User: The target is acyl carrier protein from Rhizobium radiobacter: MNTPDINGAIQNILVEHLYVECKPEDIGLSDSLRADLGVDSLGFVELKEQVEKTFGIVIPDSDFTPDNFATVETVAKLVTKKLGEN

The starting binder is a nanobody: QVQLQESGGGLVQPGGSLRLSCAASGLTGDVISMSWYRQAPGKERELVATTFVKTDLPQYADSVKGRFTISRDNAKNTVSLQMNSLKPEDTAVYYCNLRGESGGRIEQYWGQGTQVTVSS

Computed backbone of the complex, before any changes:
């Protein structure tokens, strides 16, 4: 299912590629990806790669941080930033 | 090699409309997105609108929401930007951007730009 915005696309990745056990729309934008959704170290690598491929951006190691990957909302802000950087 | 060609720019009065078009050729991989950016004199280039192959809704800069509409034709690898209710602040060079994936690598491509001037 394609969601209509960046948040929705990240929610779909979490369910379809990281196998978070809920509906994409039930993932809160401020839910902790690690604490609330159980994403582990391998899951964060997969999330980074799927975000890169979905939005056509490159996330360098300097942006692959716990703060940027804390929630759907913070990942979406990173995506928006990278799209604007050219 | 991938090339992007913009068209449709020009001079228009405030309140007028223009339609920009961008055609991609030489594609060797999958298209991820096609986008429009703009750069006004003395300012940094900014994202105006983007489409993604994997999502249904385009994204817009707040300054253009409700006035501009991006659309994409996947069969022709063409993106268009319908610009309505144009303001002098929309004056800029508009650039087409394509993000693609080939061989596991993500690449960006840019057109040469088309000038849009909104003036009385």
């Amino acid at each position: 299912m394609n969601t209509p915005d960046i948040n929705g696309a990240i929610q779909n990745i979490l369910v379809e590629h990281l196998y978070v056990e809920c509906k994409p729309e039930d993932i809160g934008l401020s839910d902790s990806l690690r604490a609330d959704l159980g994403v582990d170290s391998l899951g964060f690598v997969e999330l980074k790669e799927q975000v890169e491929k979905t939005f056509g951006i490159v996330i360098p190691d300097s942006d692959f941080t716990p703060d940027n990957f804390a929630t759907v909302e913070t990942v979406a802000k990173l995506v928006t930033k990278k799209l604007g950087e050219n | 090699q991938v090339q992007l060609q913009e068209s449709g720019g020009g001079l228009v009065q405030p309140g007028g409309s223009l339609r920009l078009s961008c055609a991609a050729s030489g594609l060797t991989g999958d298209v991820i997105s096609m986008s429009w950016y703009r750069q006004a004199p003395g300012k940094e280039r900014e994202l105006v609108a983007t489409t993604f192959v994997k999502t249904d809704l385009p994204q817009y800069a707040d300054s253009v929401k409700g006035r501009f509409t991006i659309s994409r034709d996947n069969a022709k690898n063409t993106v268009s930007l319908q610009m309505n209710s144009l303001k002098p602040e929309d004056t800029a060079v508009y650039y087409c951007n394509l993000r693609g994936e080939s061989g596991g690598r993500i690449e960006q491509y840019w057109g040469q730009g088309t000038q849009v001037t909104v003036s009385s």

How does it sit?

Advisor: With each chain numbered sequentially, binder Ile32, Phe52, Arg99 and Ile106 gather around target residues Glu52 to Gly56, where a helix ends in a loop. The binder's CDR2 also reaches the target's N-terminal stretch, while framework Tyr37 and Trp110 meet its C-terminal end. All structures and binding effects here are computed, not measured.

User: What does R99W do to affinity?

Advisor: It lowers predicted affinity sharply. Binder Arg99, in CDR3, hydrogen-bonds to the backbone of target Gly56. The tryptophan variant has no reliable pose, perhaps because a bulky ring cannot reproduce that polar contact. The starting design remains the template, the best so far.

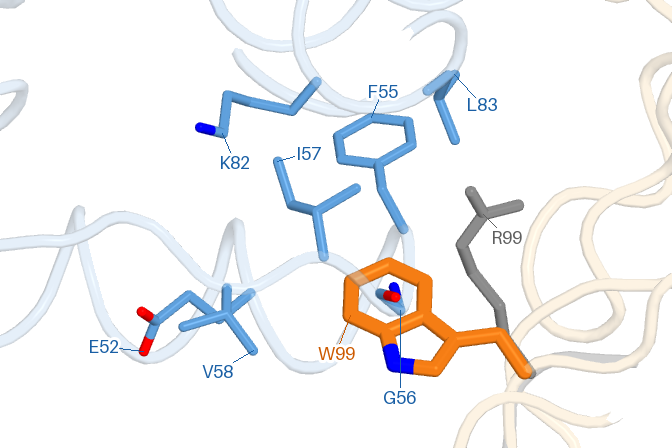
R99W overlaid on the earlier pose, with the old side chain gray, the new one orange, and target residues including Gly56 and Leu83 blue. Only one of the repeated predictions is pictured each time, with dashes for its possible hydrogen bonds; only those that persist from model to model count as bonds in the text.

User: Is the I32L version a better binder than the template?

Advisor: Yes, it is predicted to be better, and it becomes the template. In CDR1, Leu32 keeps isoleucine's contacts with target Lys53 and Gly56 but loses Phe55, while binder Ile106 gains target Val58. Moving the side chain's branch may let neighbouring loops settle better.

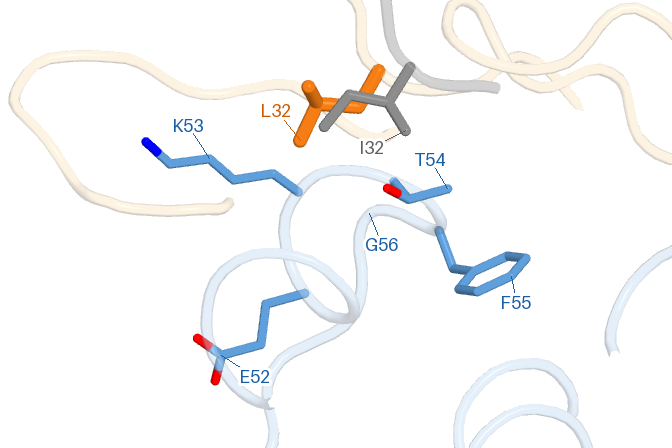
I32L beside target Lys53, Phe55 and Gly56.

User: Does L32Q+Q59F favour binding or disfavour it?

Advisor: It strongly disfavours predicted binding. In the template, Leu32 rests on target Lys53 and Gly56, and CDR2's Gln59 on target Met1 and Asp5. The variant cannot be placed with confidence. Added polarity at 32 or bulk at 59 could be responsible.

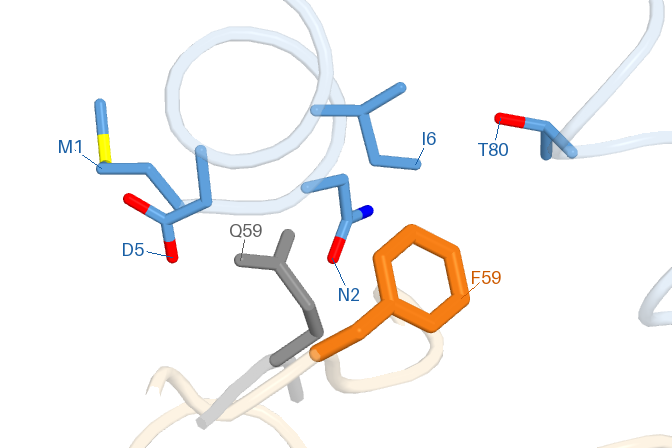
Q59F near target Met1, Asp5 and Ile6.

User: What is the expected effect of K54A+T55V?

Advisor: It is expected to diminish binding. In CDR2, Ala54 touches target Thr54 as lysine did, and Val55 packs against that same residue, which threonine only grazed. No lost contact explains the decline, though lysine's length or charge may matter.

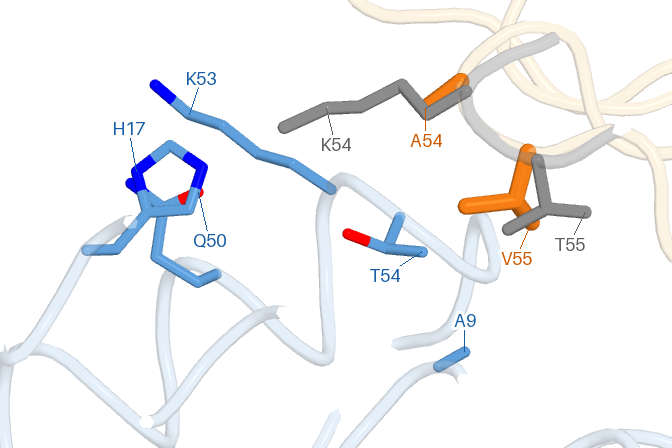
K54A+T55V near target Ala9 and Thr54.

User: What does I106V+Q108K do to affinity?

Advisor: Computed affinity falls steeply. In CDR3, Ile106 covers target Glu52, Gly56, Ile57 and Val58, while binder Gln108 skims target Glu85 and Asn86. No dependable pose emerges afterwards. Valine may be too short for that patch, but the new charge could also contribute.

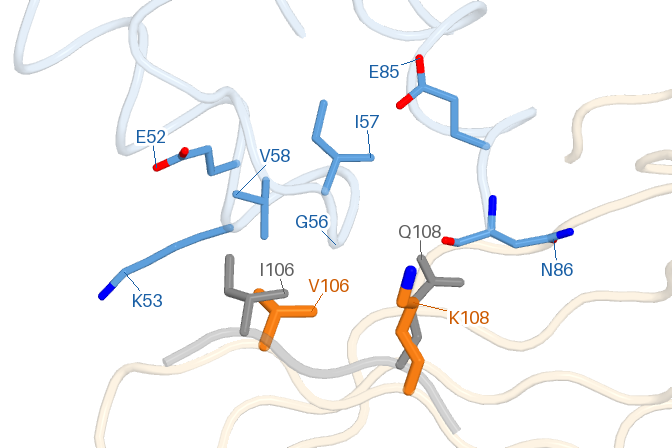
I106V+Q108K with target Glu52, Val58, Glu85 and Asn86.

User: Does T55V+L57V make a better binder than the template?

Advisor: Yes, by prediction, and both swaps carry forward. Binder Val55 lightly brushes target Asp5 and Phe55, besides the Ala9 and Thr54 that threonine reached. Shortening binder Leu57 to valine shifts its packing from target Asp5 to Pro4, a plausible partner for a nonpolar group. T55V also appeared in a losing pair, so its own effect is uncertain.

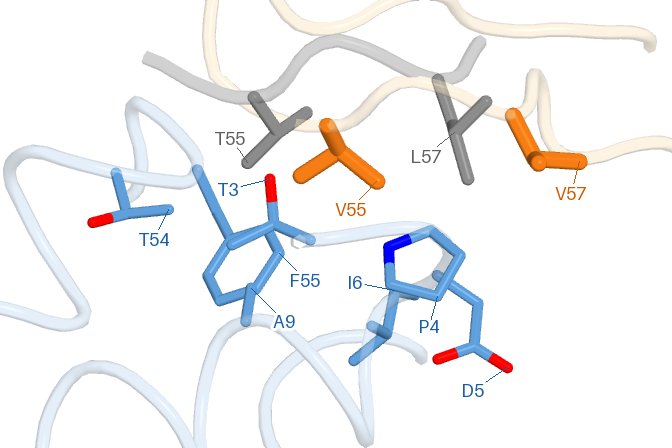
T55V+L57V near target Pro4, Asp5, Ala9 and Thr54.

User: Does R99L favour binding or disfavour it?

Advisor: It heavily disfavours modelled binding, leaving no trustworthy pose. Leucine's side chain cannot make arginine's hydrogen bond to the backbone of target Gly56, which suggests this spot needs a polar partner.

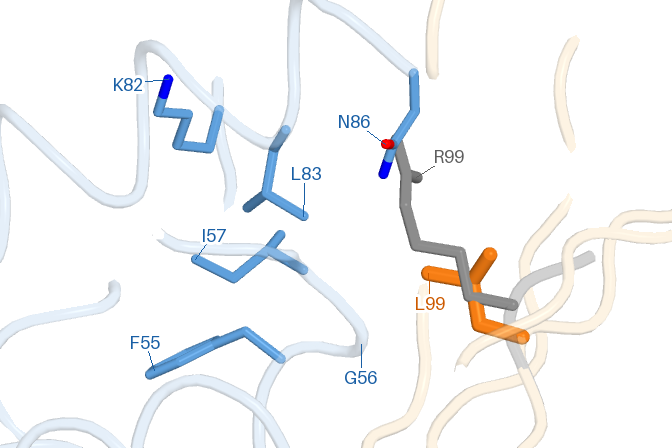
R99L beside target Phe55, Gly56 and Leu83.

User: What effect should S33N+D56P have?

Advisor: Essentially none is expected, so the template stays. Binder Ser33 only grazes target Phe55, whereas Asn33 hydrogen-bonds to its backbone. Binder Pro56 packs against target Thr3 and Pro4, which aspartate scarcely reached. Added contacts do not guarantee a gain.

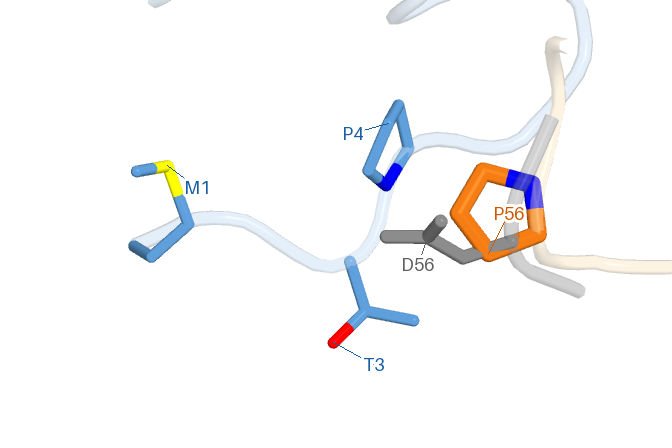
D56P beside target Thr3 and Pro4.

User: What does F52P+I106V do to affinity?

Advisor: It greatly lowers predicted affinity. Binder Phe52, in CDR2, lies against the hydrophobic target residues Phe55 and Leu83, and binder Ile106 against target Glu52, Gly56 and Val58. The variant's pose is uncertain. Proline removes the aromatic ring and constrains the backbone, while valine shortens the reach at 106, so either could hurt.

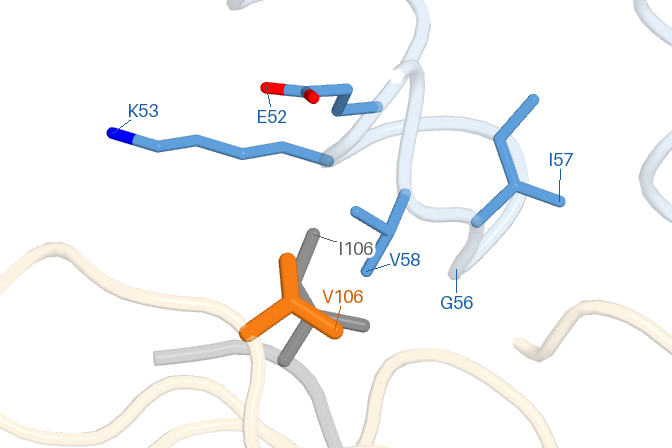
I106V near target Glu52, Gly56 and Val58.

User: Is the D30E+S33A version better than the template?

Advisor: Yes, it is computed to bind better and becomes the new template. In CDR1, neither Asp30 nor Glu30 holds a steady target contact, and Ala33 grazes target Phe55 as serine did. The contacts do not explain the gain.

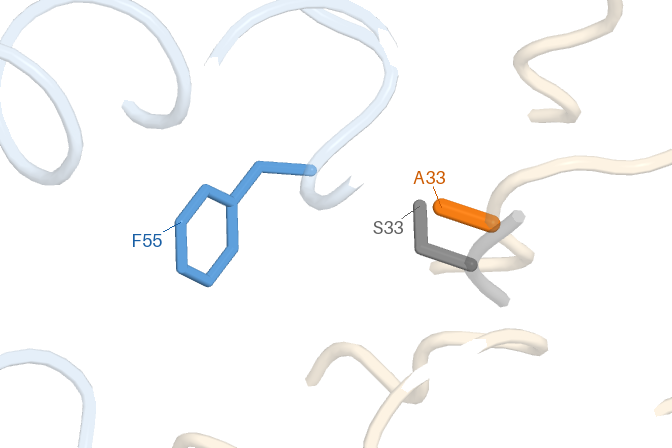
S33A beside target Phe55.

User: Does L32W+I106Y favour binding or disfavour it?

Advisor: It strongly disfavours binding in the prediction. Binder Trp32 adds target Glu52 to leucine's contacts, and binder Gln59 gains a hydrogen bond to the backbone of target Asn2. However, binder Tyr106 keeps only target Val58, losing Glu52, Gly56 and Ile57. Two large rings may crowd the helix end.

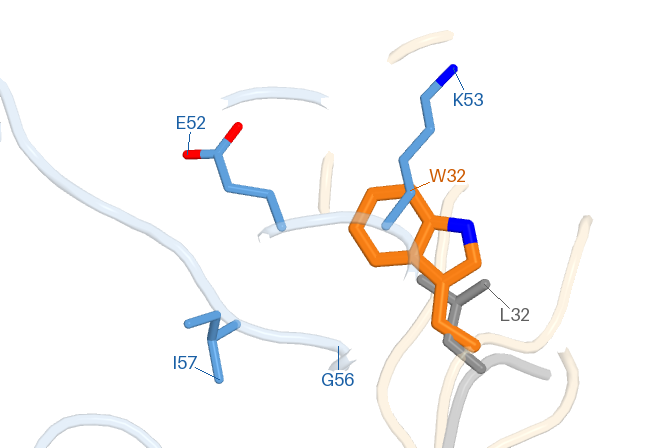
L32W against target Glu52, Lys53 and Gly56.

User: What is the expected effect of G103R?

Advisor: No meaningful change is expected, and the swap is not kept. Neither glycine nor arginine at this CDR3 position steadily touches the target, so the added charge apparently finds no partner.

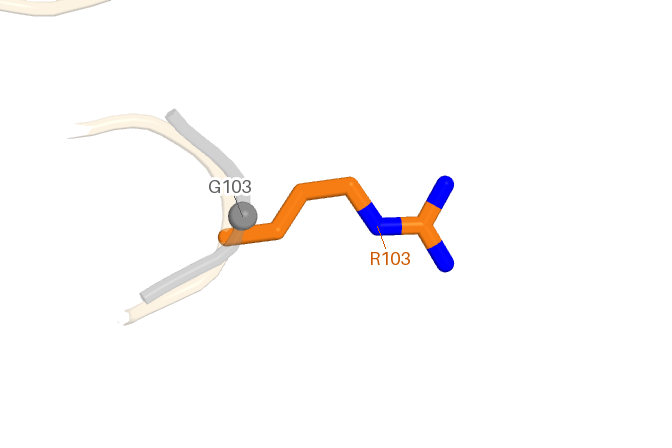
G103R, with no target residue close enough to draw.

User: What does T50M+Q59M do to affinity?

Advisor: It lowers modelled affinity. In CDR2, Met50 packs against target Leu83, which threonine hardly touched. Binder Met59 keeps glutamine's contact with target Ile6 and adds Met1. These contacts leave the loss unexplained, although pinning down flexible side chains can carry a cost.

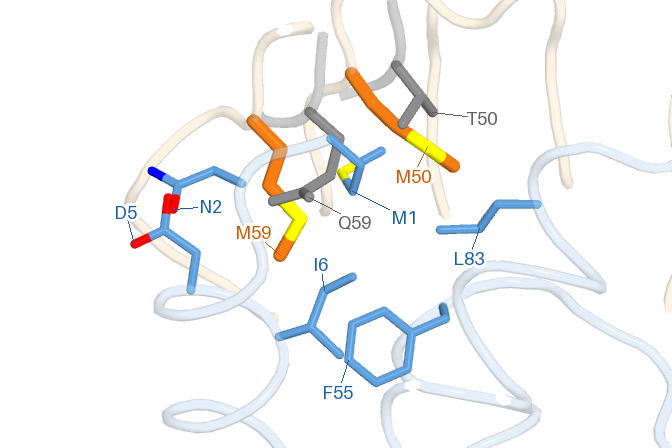
T50M+Q59M near target Met1, Ile6 and Leu83.

User: Does L32F+F52A make a better binder than the template?

Advisor: No, it is predicted to be far poorer, with no reliable pose. Alanine removes the binder ring that lay against target Phe55 and Leu83, while phenylalanine adds bulk where leucine met target Lys53 and Gly56. A cavity, crowding or both may be involved.

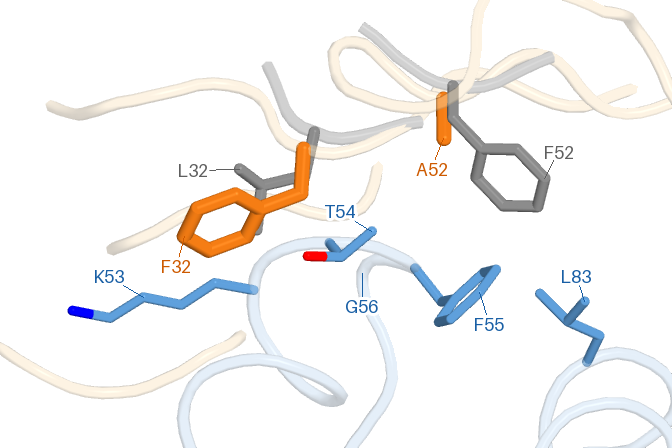
L32F+F52A with target Lys53, Phe55, Gly56 and Leu83.

User: Does P58T+Q108A favour binding or disfavour it?

Advisor: Neither, the prediction suggests, so the template stands. Binder positions 58 in CDR2 and 108 in CDR3 have no lasting target contact before or after, which probably explains their tolerance.

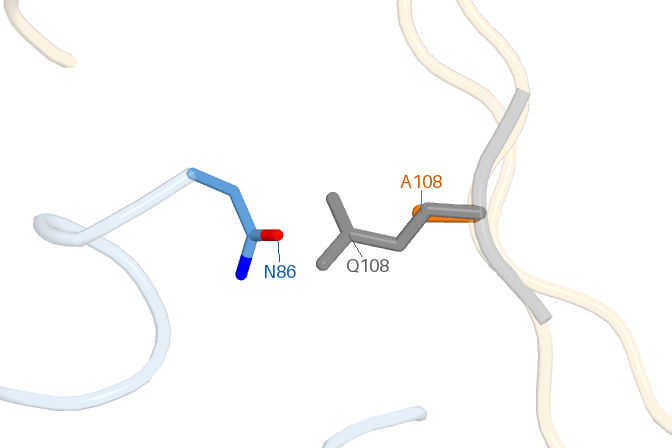
Q108A near target Asn86.

User: What effect should P58L+I106E have?

Advisor: It is expected to diminish binding greatly. Binder Leu58 newly grazes target Pro4, while binder Glu106 only skims the patch isoleucine covered and loses target Gly56. Binder Arg99 also shifts its hydrogen bond from the backbone of target Gly56 to that of Leu83. A carboxylate probably suits this patch poorly, given nonpolar Val58 and acidic Glu52 on the target, though the swap is not tested alone.

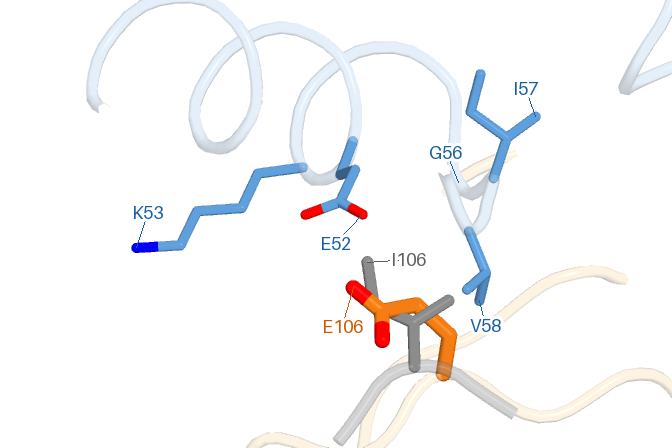
I106E near target Glu52, Gly56, Ile57 and Val58.

User: What does P58S+R99S do to affinity?

Advisor: Predicted affinity holds steady, and the template is unchanged. Binder position 58 still has no steady contact, while Ser99 preserves the hydrogen bond to the backbone of target Gly56. Binder Gln108 now bonds to that backbone too, and binder Tyr37 to target Asn86, although binder Ile106 loses target Ile57. Compared with the tryptophan and leucine rounds, this suggests the hydrogen bond matters more than arginine's charge.

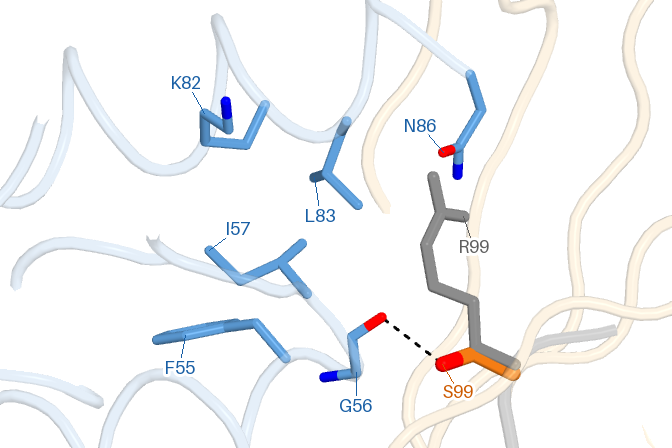
R99S with target Gly56, Ile57 and Asn86.

User: Which design is best overall?

Advisor: The one carrying D30E+I32L+S33A+T55V+L57V, which has a confidently modelled interface and is predicted to bind far better than the start: QVQLQESGGGLVQPGGSLRLSCAASGLTGEVLAMSWYRQAPGKERELVATTFVKVDVPQYADSVKGRFTISRDNAKNTVSLQMNSLKPEDTAVYYCNLRGESGGRIEQYWGQGTQVTVSS

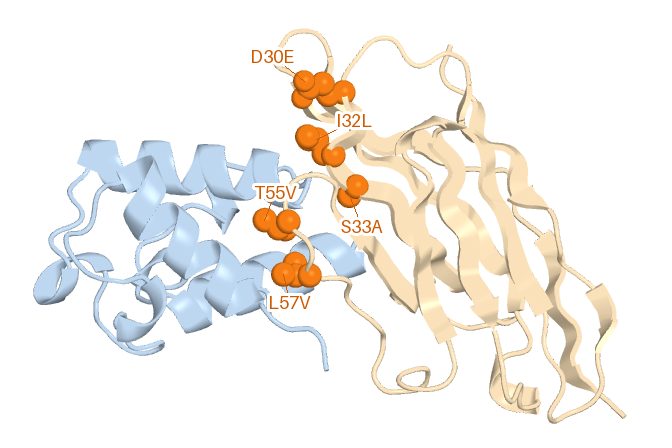
The final complex, with the target pale blue, the binder pale orange and the changed side chains as orange spheres.

User: What does this target want from a binder?

Advisor: The predictions favour close nonpolar packing around the target's helix end, plus a hydrogen bond to the backbone of its Gly56. Binder Arg99 supplies that bond, and serine appears able to substitute. Binder Leu32 suits target Lys53 and Gly56, binder Phe52 suits target Phe55 and Leu83, and binder Ile106 spans target Glu52 and Gly56 to Val58.

Around this core, the favoured design sets compact Val55 and Val57 against target Thr54 and Pro4, respectively. Binder Glu101 forms a salt bridge with target Lys53, and binder Tyr37 hydrogen-bonds to the backbone of target Leu83.

The predictions argue against hydrophobic replacements at binder position 99. They also disfavour aromatics or glutamine at 32, losing the ring at 52, large nonpolar residues at 59, and shrinking, enlarging or charging Ile106, though those warnings all come from paired swaps.